An antibody Fv against an S26 family signal peptidase

A glutamate stands out on this face of the S26 family signal peptidase from a Chloroflexota bacterium, carrying its charge on a strand close to a patch of leucine, phenylalanine and valine. All structures here are computed, and calculation, not measurement, decides whether an edit strengthens, weakens or maintains binding.

The target sequence is: MREVRVRARTPRGLTVLYLLRVKGDSMSPTLEEGHAVIGLSPRLIAVKPGRIIAFQRGADLYIKRALTREGDGWFVVGDNPARSTDSRRFGPVPQSAIRAVAVLGLAPLAFNLRRLLPI

The starting antibody is: VH: QVQLVQSGAEVKKPGSSVKVSCKASGYTFTDYGIHWVRQAPGQGLEWMGVIFIKFKYIDYNQRFKGRVTITADESTSTAYMELSSLRSEDTAVYYCARPYEYSFIPAYWGQGTLVTVSS VL: DIVMTQTPLSLSVTPGQPASISCRSSRSSQPNDGRLYAHWYLQKPGQSPQLLIYKNSNRFIGVPDRFSGSGSGTDFTLKISRVEAEDVGVYYCSQTSYMPITFGQGTKLEIK

Co-folded model of the target and the binder:
């Protein structure tokens, strides 16, 4: 969950759209290795409890589910908690580190759309 | 108003199990977590674990590895904590607690359940 | 685990006088890690803990304004501007930013 392939920007140079590729199994079965994820900037779609987010941690980009708000940040957990390093280890993710809210997932071998936001 | 009402005191023998219940009212049960915290006589507070029903998230303090099981019954708005292989040092008051808003901060506490483990 | 260390472990206060309790966490946040906050509880004799202060300085509903909290980094403080008889009990600090959730060892406050 650490790869960014394509970005779209506003006229002011702000990134608003992300296309991400999932690595690892921390979000299994929701997101499997090799899935593509389409995300939108948190400026366009708010982080809320239960939403999947992509965030910067050091040099790496991670994707996890936002569980609770803690201060000015979000406690995140992988959907596969036994295989996930997340806020249980490193604490809440600050709002400033959040790059995208995941909205769609795409399977690598079939063009299957999976809605990642509840409606 | 939020209320958590726990089951009554229990006396148990070493090696047995105890299951404490915590019935919630005054809010939507599945929207919030339930913590379990214990306090040995004359001692401080020790977090045992938490369940968030909506997110299917359960986390345990590793100090209790394999001995504690936290469950919930949505139809009765009741959470349960079961502690197995009881020892005399498990004699304590066991509390359930609901977090403040969508956080992990224990805020609304049950009245406590005394569990006495004696030979 | 994050160890929360309280000082003092007990104090005796004349009614109307101020009181101060310190809590120190065993580590601060790493550069990439989430911020650590302290929460404060009072456990009156024979009662369940009750939340007083959350996220360093926010009073929980119904808590009198003589209670205040502050802190940053690893150092957190609960202050009572004028101690009253009803304030007797054991005070605990806590953190919920990292798992497992941990509590300080407690500070017993008595009236003298």
């Amino acid at each position: 969950m650490r790869e960014v392939r394509v970005r779209a920007r506003t006229p002011r140079g702000l990134t608003v759209l992300y296309l991400l590729r999932v690595k690892g199994d921390s979000m299994s079965p929701t997101l499997e290795e090799g899935h593509a994820v389409i995300g939108l900037s948190p400026r366009l779609i708010a982080v809320k409890p239960g939403r999947i987010i992509a965030f910067q941690r050091g040099a790496d980009l991670y994707i996890k589910r936002a569980l609770t708000r803690e201060g000015d940040g979000w406690f995140v957990v992988g959907d596969n908690p036994a295989r996930s390093t997340d806020s249980r280890r490193f604490g809440p993710v600050p709002q400033s580190a959040i790059r995208a809210v995941a909205v769609l997932g795409l399977a690598p071998l079939a063009f299957n759309l999976r809605r990642l936001l509840p409606i | 108003q939020v209320q958590l009402v726990q089951s009554g005191a229990e006396v148990k023998k070493p090696g047995s199990s105890v299951k404490v219940s915590c019935k919630a009212s005054g809010y939507t049960f599945t929207d919030y977590g339930i913590h379990w915290v214990r306090q040995a006589p004359g001692q401080g507070l020790e977090w045992m674990g938490v369940i968030f029903i909506k997110f299917k998230y359960i986390d345990y303090n590793q100090r209790f590895k394999g001995r504690v099981t936290i469950t919930a019954d949505e139809s009765t708005s009741t959470a349960y904590m079961e502690l197995s292989s009881l020892r005399s040092e498990d004699t304590a008051v066991y509390y359930c607690a609901r977090p403040y808003e969508y956080s992990f901060i224990p805020a609304y506490w049950g009245q406590g359940t005394l569990v006495t483990v004696s030979s | 685990d994050i160890v929360m260390t309280q000082t003092p472990l007990s104090l005796s206060v004349t009614p109307g006088q101020p009181a101060s309790i310190s809590c120190r966490s065993s580590r601060s946040s790493q550069p990439n890690d989430g911020r650590l906050y302290a929460h404060w509880y009072l456990q009156k004799p024979g009662q369940s803990p009750q939340l007083l202060i959350y996220k360093n300085s926010n009073r929980f509903i119904g808590v009198p304004d003589r209670f205040s909290g502050s802190g940053s980094g690893t150092d957190f403080t609960l202050k009572i501007s004028r101690v009253e008889a009803e304030d007797v009990g054991v005070y605990y600090c806590s953190q919920t930013s990292y798992m497992p959730i941990t509590f300080g060892q407690g500070t017993k406050l008595e009236i003298k």

Antibody residues carry H: or L: for the heavy or light chain, and target residues have no prefix. Numbering is sequential along each chain. Each candidate edits the parent, the best design so far.

The first candidate combines H:D59L and L:Y98D and is a far poorer predicted binder. In the parent, H:Asp59 grazes Arg88, while L:Tyr98 in CDR-L3 lies against Arg89, Phe90 and Gly91. No reliable complex emerges. Exchanging that ring for a short carboxylate may be costly, though neither edit is isolated.

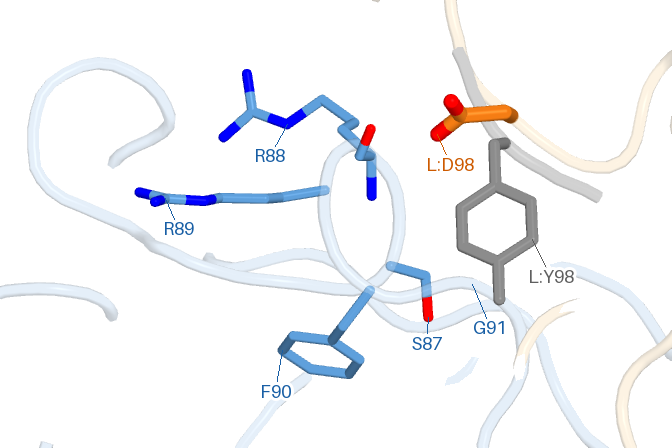
L:Y98D beside Arg89, Phe90 and Gly91, with the old side chain gray, the new one orange and target residues blue. The close-ups each come from a single predicted structure, whose polar contacts are dashed; the description keeps to bonds found in a majority of the models.

With H:F55Y and L:R27V, predicted affinity falls steeply. H:Phe55 in CDR-H2 normally rests on Pro49, Gly50 and Leu67, whereas L:Arg27 only brushes Arg89. The candidate cannot be placed with confidence, so a poor match between the added hydroxyl and this largely nonpolar patch is conjecture.

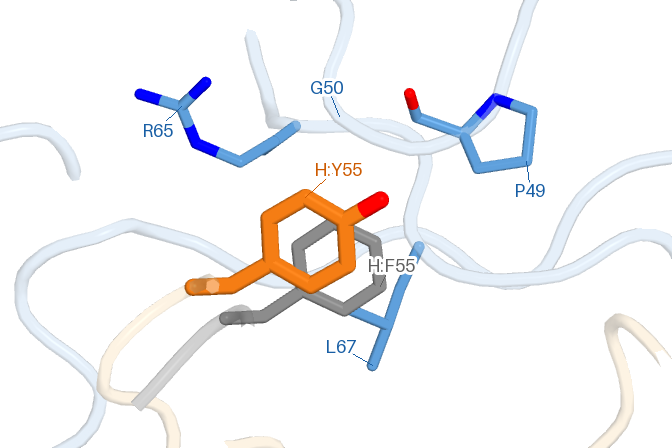
H:F55Y near Pro49, Gly50 and Leu67.

H:Y102D with L:G34A comes out ahead in the prediction and becomes the parent. In CDR-H3, H:Asp102 keeps the tyrosine's contact with Pro49 and its main-chain hydrogen bond to Arg69, whose charge it may complement. In CDR-L1, L:Ala34 trades backbone bonds to Phe90 and Pro92 for packing against Pro92 and Pro94, suitable neighbours for a methyl group. Either edit could outweigh the contacts lost between L:Asn32 and Arg57 and between L:Asp33 and Phe90.

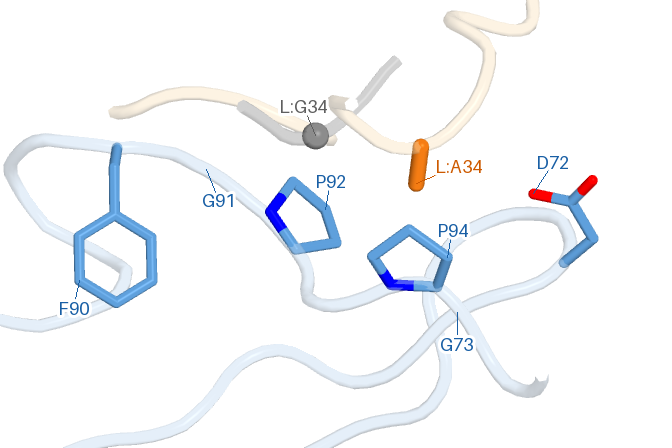
L:G34A beside Phe90, Pro92 and Pro94.

Pairing H:F55Y with L:T96S is predicted to be severely damaging. H:Tyr55 retains its packing and even hydrogen-bonds to the backbone of Pro49 and Gly50, while L:Ser96 gives up the threonine's hydrogen bond to Glu70. The new bonds may not repay the cost of stripping water from the tyrosine hydroxyl.

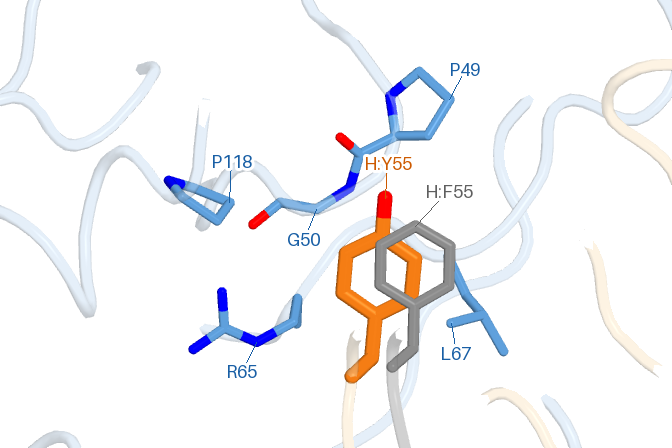
H:F55Y with Pro49, Gly50, Arg65 and Leu67.

The candidate carrying H:D102Y and L:S97K comes out far behind in the prediction, with no dependable binding geometry. H:Tyr102 is accommodated in the starting complex, so suspicion falls on the long, charged lysine, which replaces a small serine against Pro92.

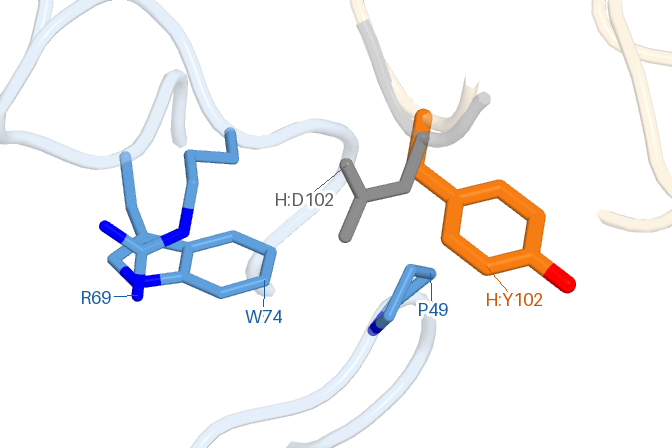
H:D102Y near Pro49, Arg69 and Trp74.

Together, L:T96S and L:Y98M are predicted to be tolerated, and the parent stays. Methionine covers Phe90 and Gly91 as tyrosine does, suggesting that a ring is unnecessary there. L:Ser96 again lacks the bond to Glu70, now without a net penalty, which points to H:F55Y as the likelier cause of their earlier joint loss.

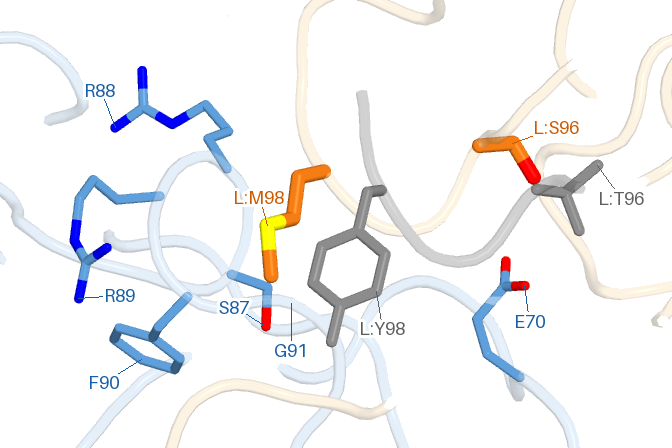
L:Y98M and L:T96S with Glu70, Phe90 and Gly91.

Predicted affinity falls with H:F52I, H:D59Y and L:T96V. H:Ile52 loses the phenylalanine's hold on Thr68, and L:Val96 touches Glu70 but has no hydroxyl to bond with it. New packing between H:Tyr59 and Arg88 apparently fails to compensate.

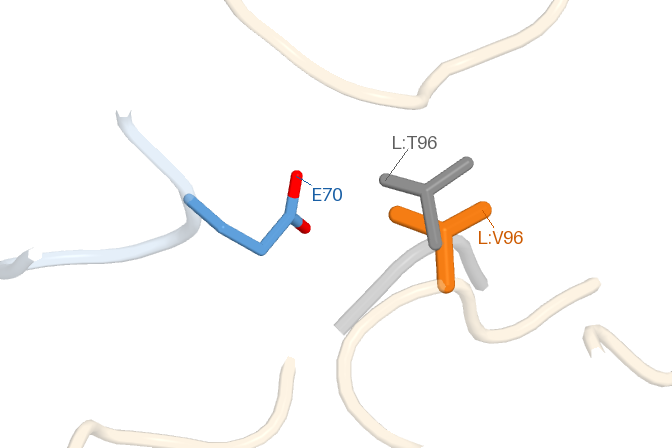
L:T96V beside Glu70.

L:K55Y with L:S97L makes a much poorer predicted binder. The parent's L:Lys55 in CDR-L2 just reaches Gly71, and L:Ser97 sits against Pro92. The new contacts are uncertain, but another large side chain faring badly at L:97 suggests limited room.

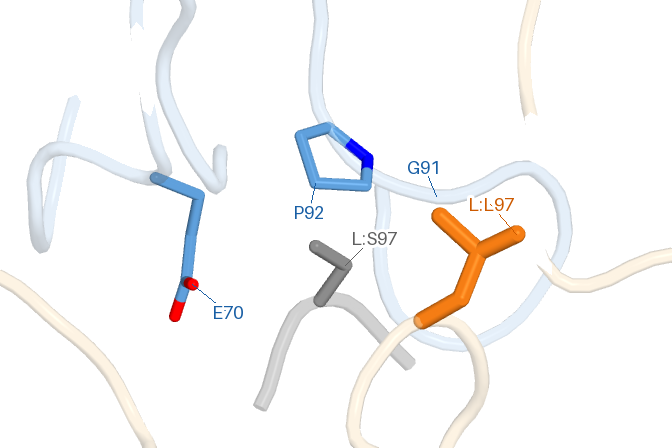
L:S97L near Glu70, Gly91 and Pro92.

The combination of H:D59E, L:Y37I and L:Y98G comes out behind in the prediction. H:Glu59 still only skims Arg88, and L:Ile37 preserves the contact with Gly71. L:Gly98, however, has no side chain to cover Phe90 and Gly91, a plausible source of the decline.

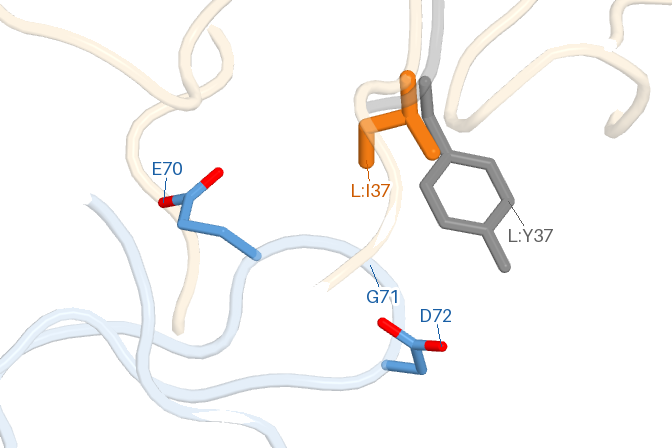
L:Y37I beside Glu70, Gly71 and Asp72.

H:F52V, H:D102V and H:F104D are jointly predicted to be highly damaging, and the model settles on no convincing complex. In the parent, H:Phe104 lies across Leu67, Thr68, Glu70 and Phe75. Aspartate would shrink that surface and could repel Glu70, although the other edits also put contacts with Thr68, Pro49 and Arg69 at risk.

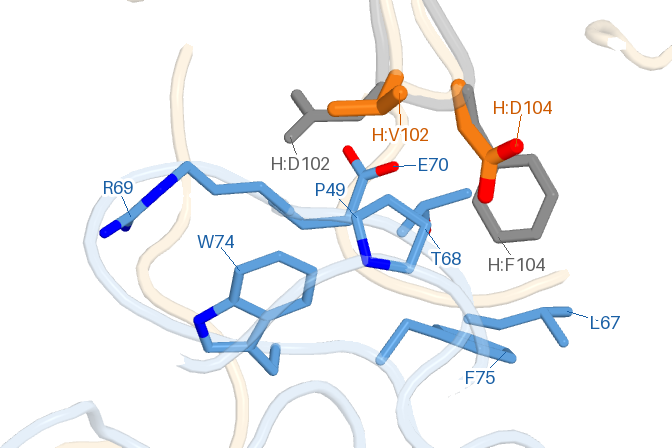
H:F104D and H:D102V laid onto the parent's pose, near Pro49, Arg69, Glu70 and Phe75.

With H:D59V and H:F104K, predicted affinity rises, and this candidate becomes the parent. H:Lys104 leaves Leu67 but still packs against Thr68, Glu70 and Phe75, and adds a salt bridge to Glu70. A hydrocarbon stem with a positive tip seems well matched to this mixed surface. H:Val59 has no lasting contact, so the lysine is the likelier contributor. Nearby, H:Phe52 gains Leu67, and H:Tyr57 reaches Pro81 and hydrogen-bonds to Arg88.

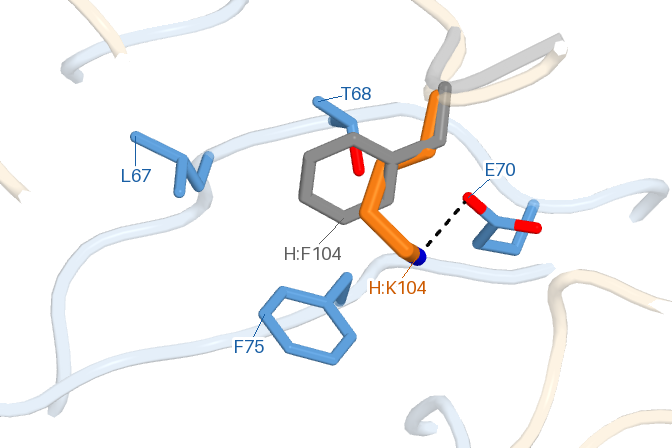
H:F104K among Leu67, Thr68, Glu70 and Phe75.

A candidate with H:F52L and L:A34K is a far poorer predicted binder, and its placement is unresolved. It removes the ring lying on Leu67 and Thr68 and puts a long side chain where alanine nestles against Pro92. Lost packing, crowding or both could be responsible.

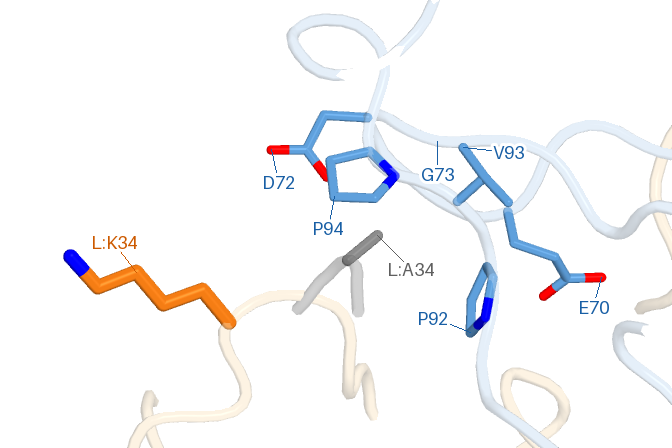
L:A34K laid onto the parent's pose, near Pro92, Val93 and Pro94.

H:Y57W, H:V59D and L:N32Y are predicted to be advantageous together and are carried forward. H:Trp57 gives up Pro81 and the hydrogen bond to Arg88, but its broader ring spans Leu67, Phe75, Val77 and Arg88. L:Tyr32 keeps a backbone hydrogen bond and packing with Arg57, both present again in the parent, and extends to Gly58. The restored H:Asp59 merely grazes Arg88, so wider aromatic coverage probably explains the gain.

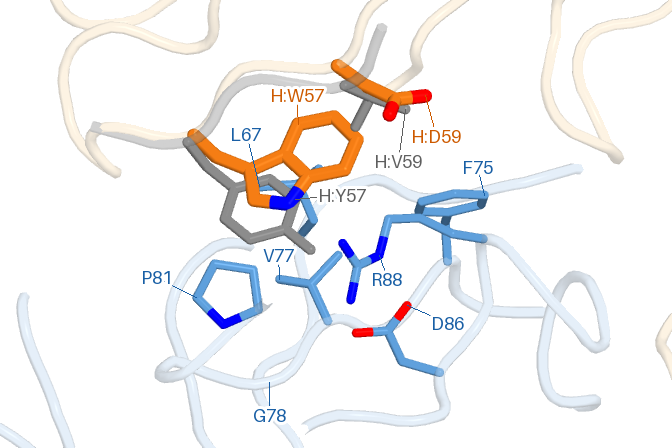
H:Y57W and H:V59D with Leu67, Phe75, Val77 and Arg88.

L:Y32E, L:Y37L and L:S97N leave predicted affinity about level, and the parent is retained. L:Glu32 replaces the tyrosine's contacts with a salt bridge to Arg57, while L:Leu37 nearly lets go of Gly71. L:Asn97 stays against Pro92 but loses a backbone bond to Glu70. The new charge pair may offset these losses.

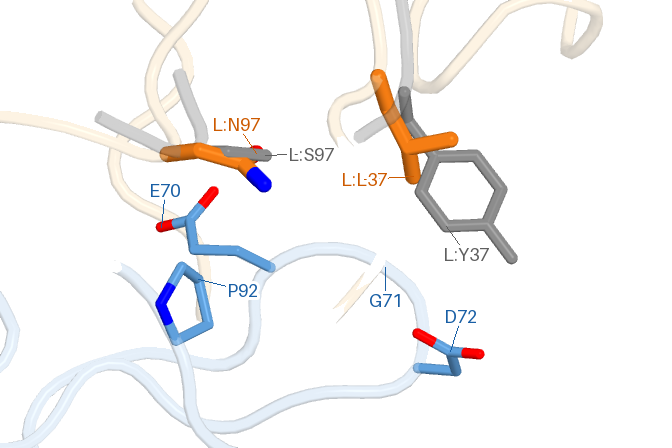
L:S97N and L:Y37L near Glu70, Gly71 and Pro92.

L:D33G with L:S97G comes out roughly even in the prediction and is not adopted. L:Gly33 forfeits the salt bridge to Arg57, and L:Gly97 only brushes Glu70, Pro92 and their neighbours. Fresh packing of L:Gln30 on Phe90, L:Tyr98 on Pro92 and L:Met99 on Arg88 may make up the difference.

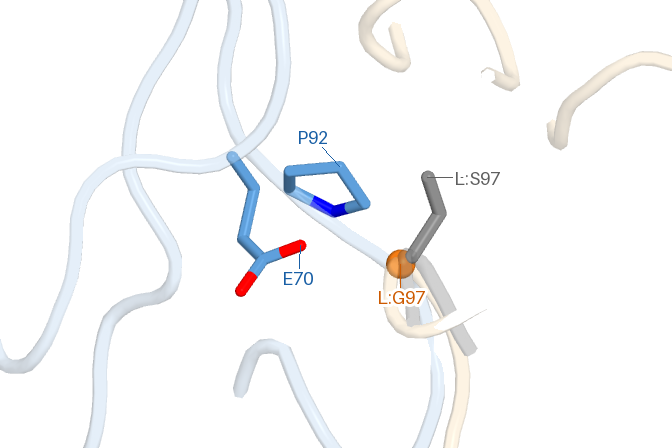
L:S97G beside Glu70 and Pro92.

The best design overall carries H:Y57W, H:Y102D, H:F104K, L:N32Y and L:G34A, and is a far better predicted binder than the start, with a confidently modelled interface.

Its sequence is: VH: QVQLVQSGAEVKKPGSSVKVSCKASGYTFTDYGIHWVRQAPGQGLEWMGVIFIKFKWIDYNQRFKGRVTITADESTSTAYMELSSLRSEDTAVYYCARPYEDSKIPAYWGQGTLVTVSS VL: DIVMTQTPLSLSVTPGQPASISCRSSRSSQPYDARLYAHWYLQKPGQSPQLLIYKNSNRFIGVPDRFSGSGSGTDFTLKISRVEAEDVGVYYCSQTSYMPITFGQGTKLEIK

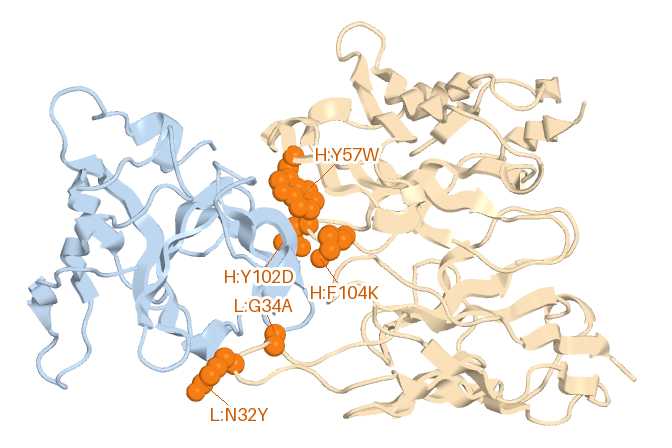
The whole final complex, with the target pale blue, the binder pale orange and side chains that differ from the start as orange spheres.

Because the edits come in groups, the preferences of single positions remain inferences. The predictions favor an aromatic CDR-H2 around Leu67, with phenylalanine at H:52 and H:55 and tryptophan at H:57. They also favor complementary charges in CDR-H3, where H:Asp102 ends up in a salt bridge with Arg69 and H:Lys104 in one with Glu70. On the light chain they favor alanine at L:34 and a compact residue at L:97 near Pro92, tyrosine or methionine at L:98 over Gly91, and tyrosine or glutamate at L:32 facing Arg57. They argue against tyrosine at H:55, aliphatic replacements at H:52, an acid at H:104, aspartate or glycine at L:98, and bulky side chains at L:34 or L:97.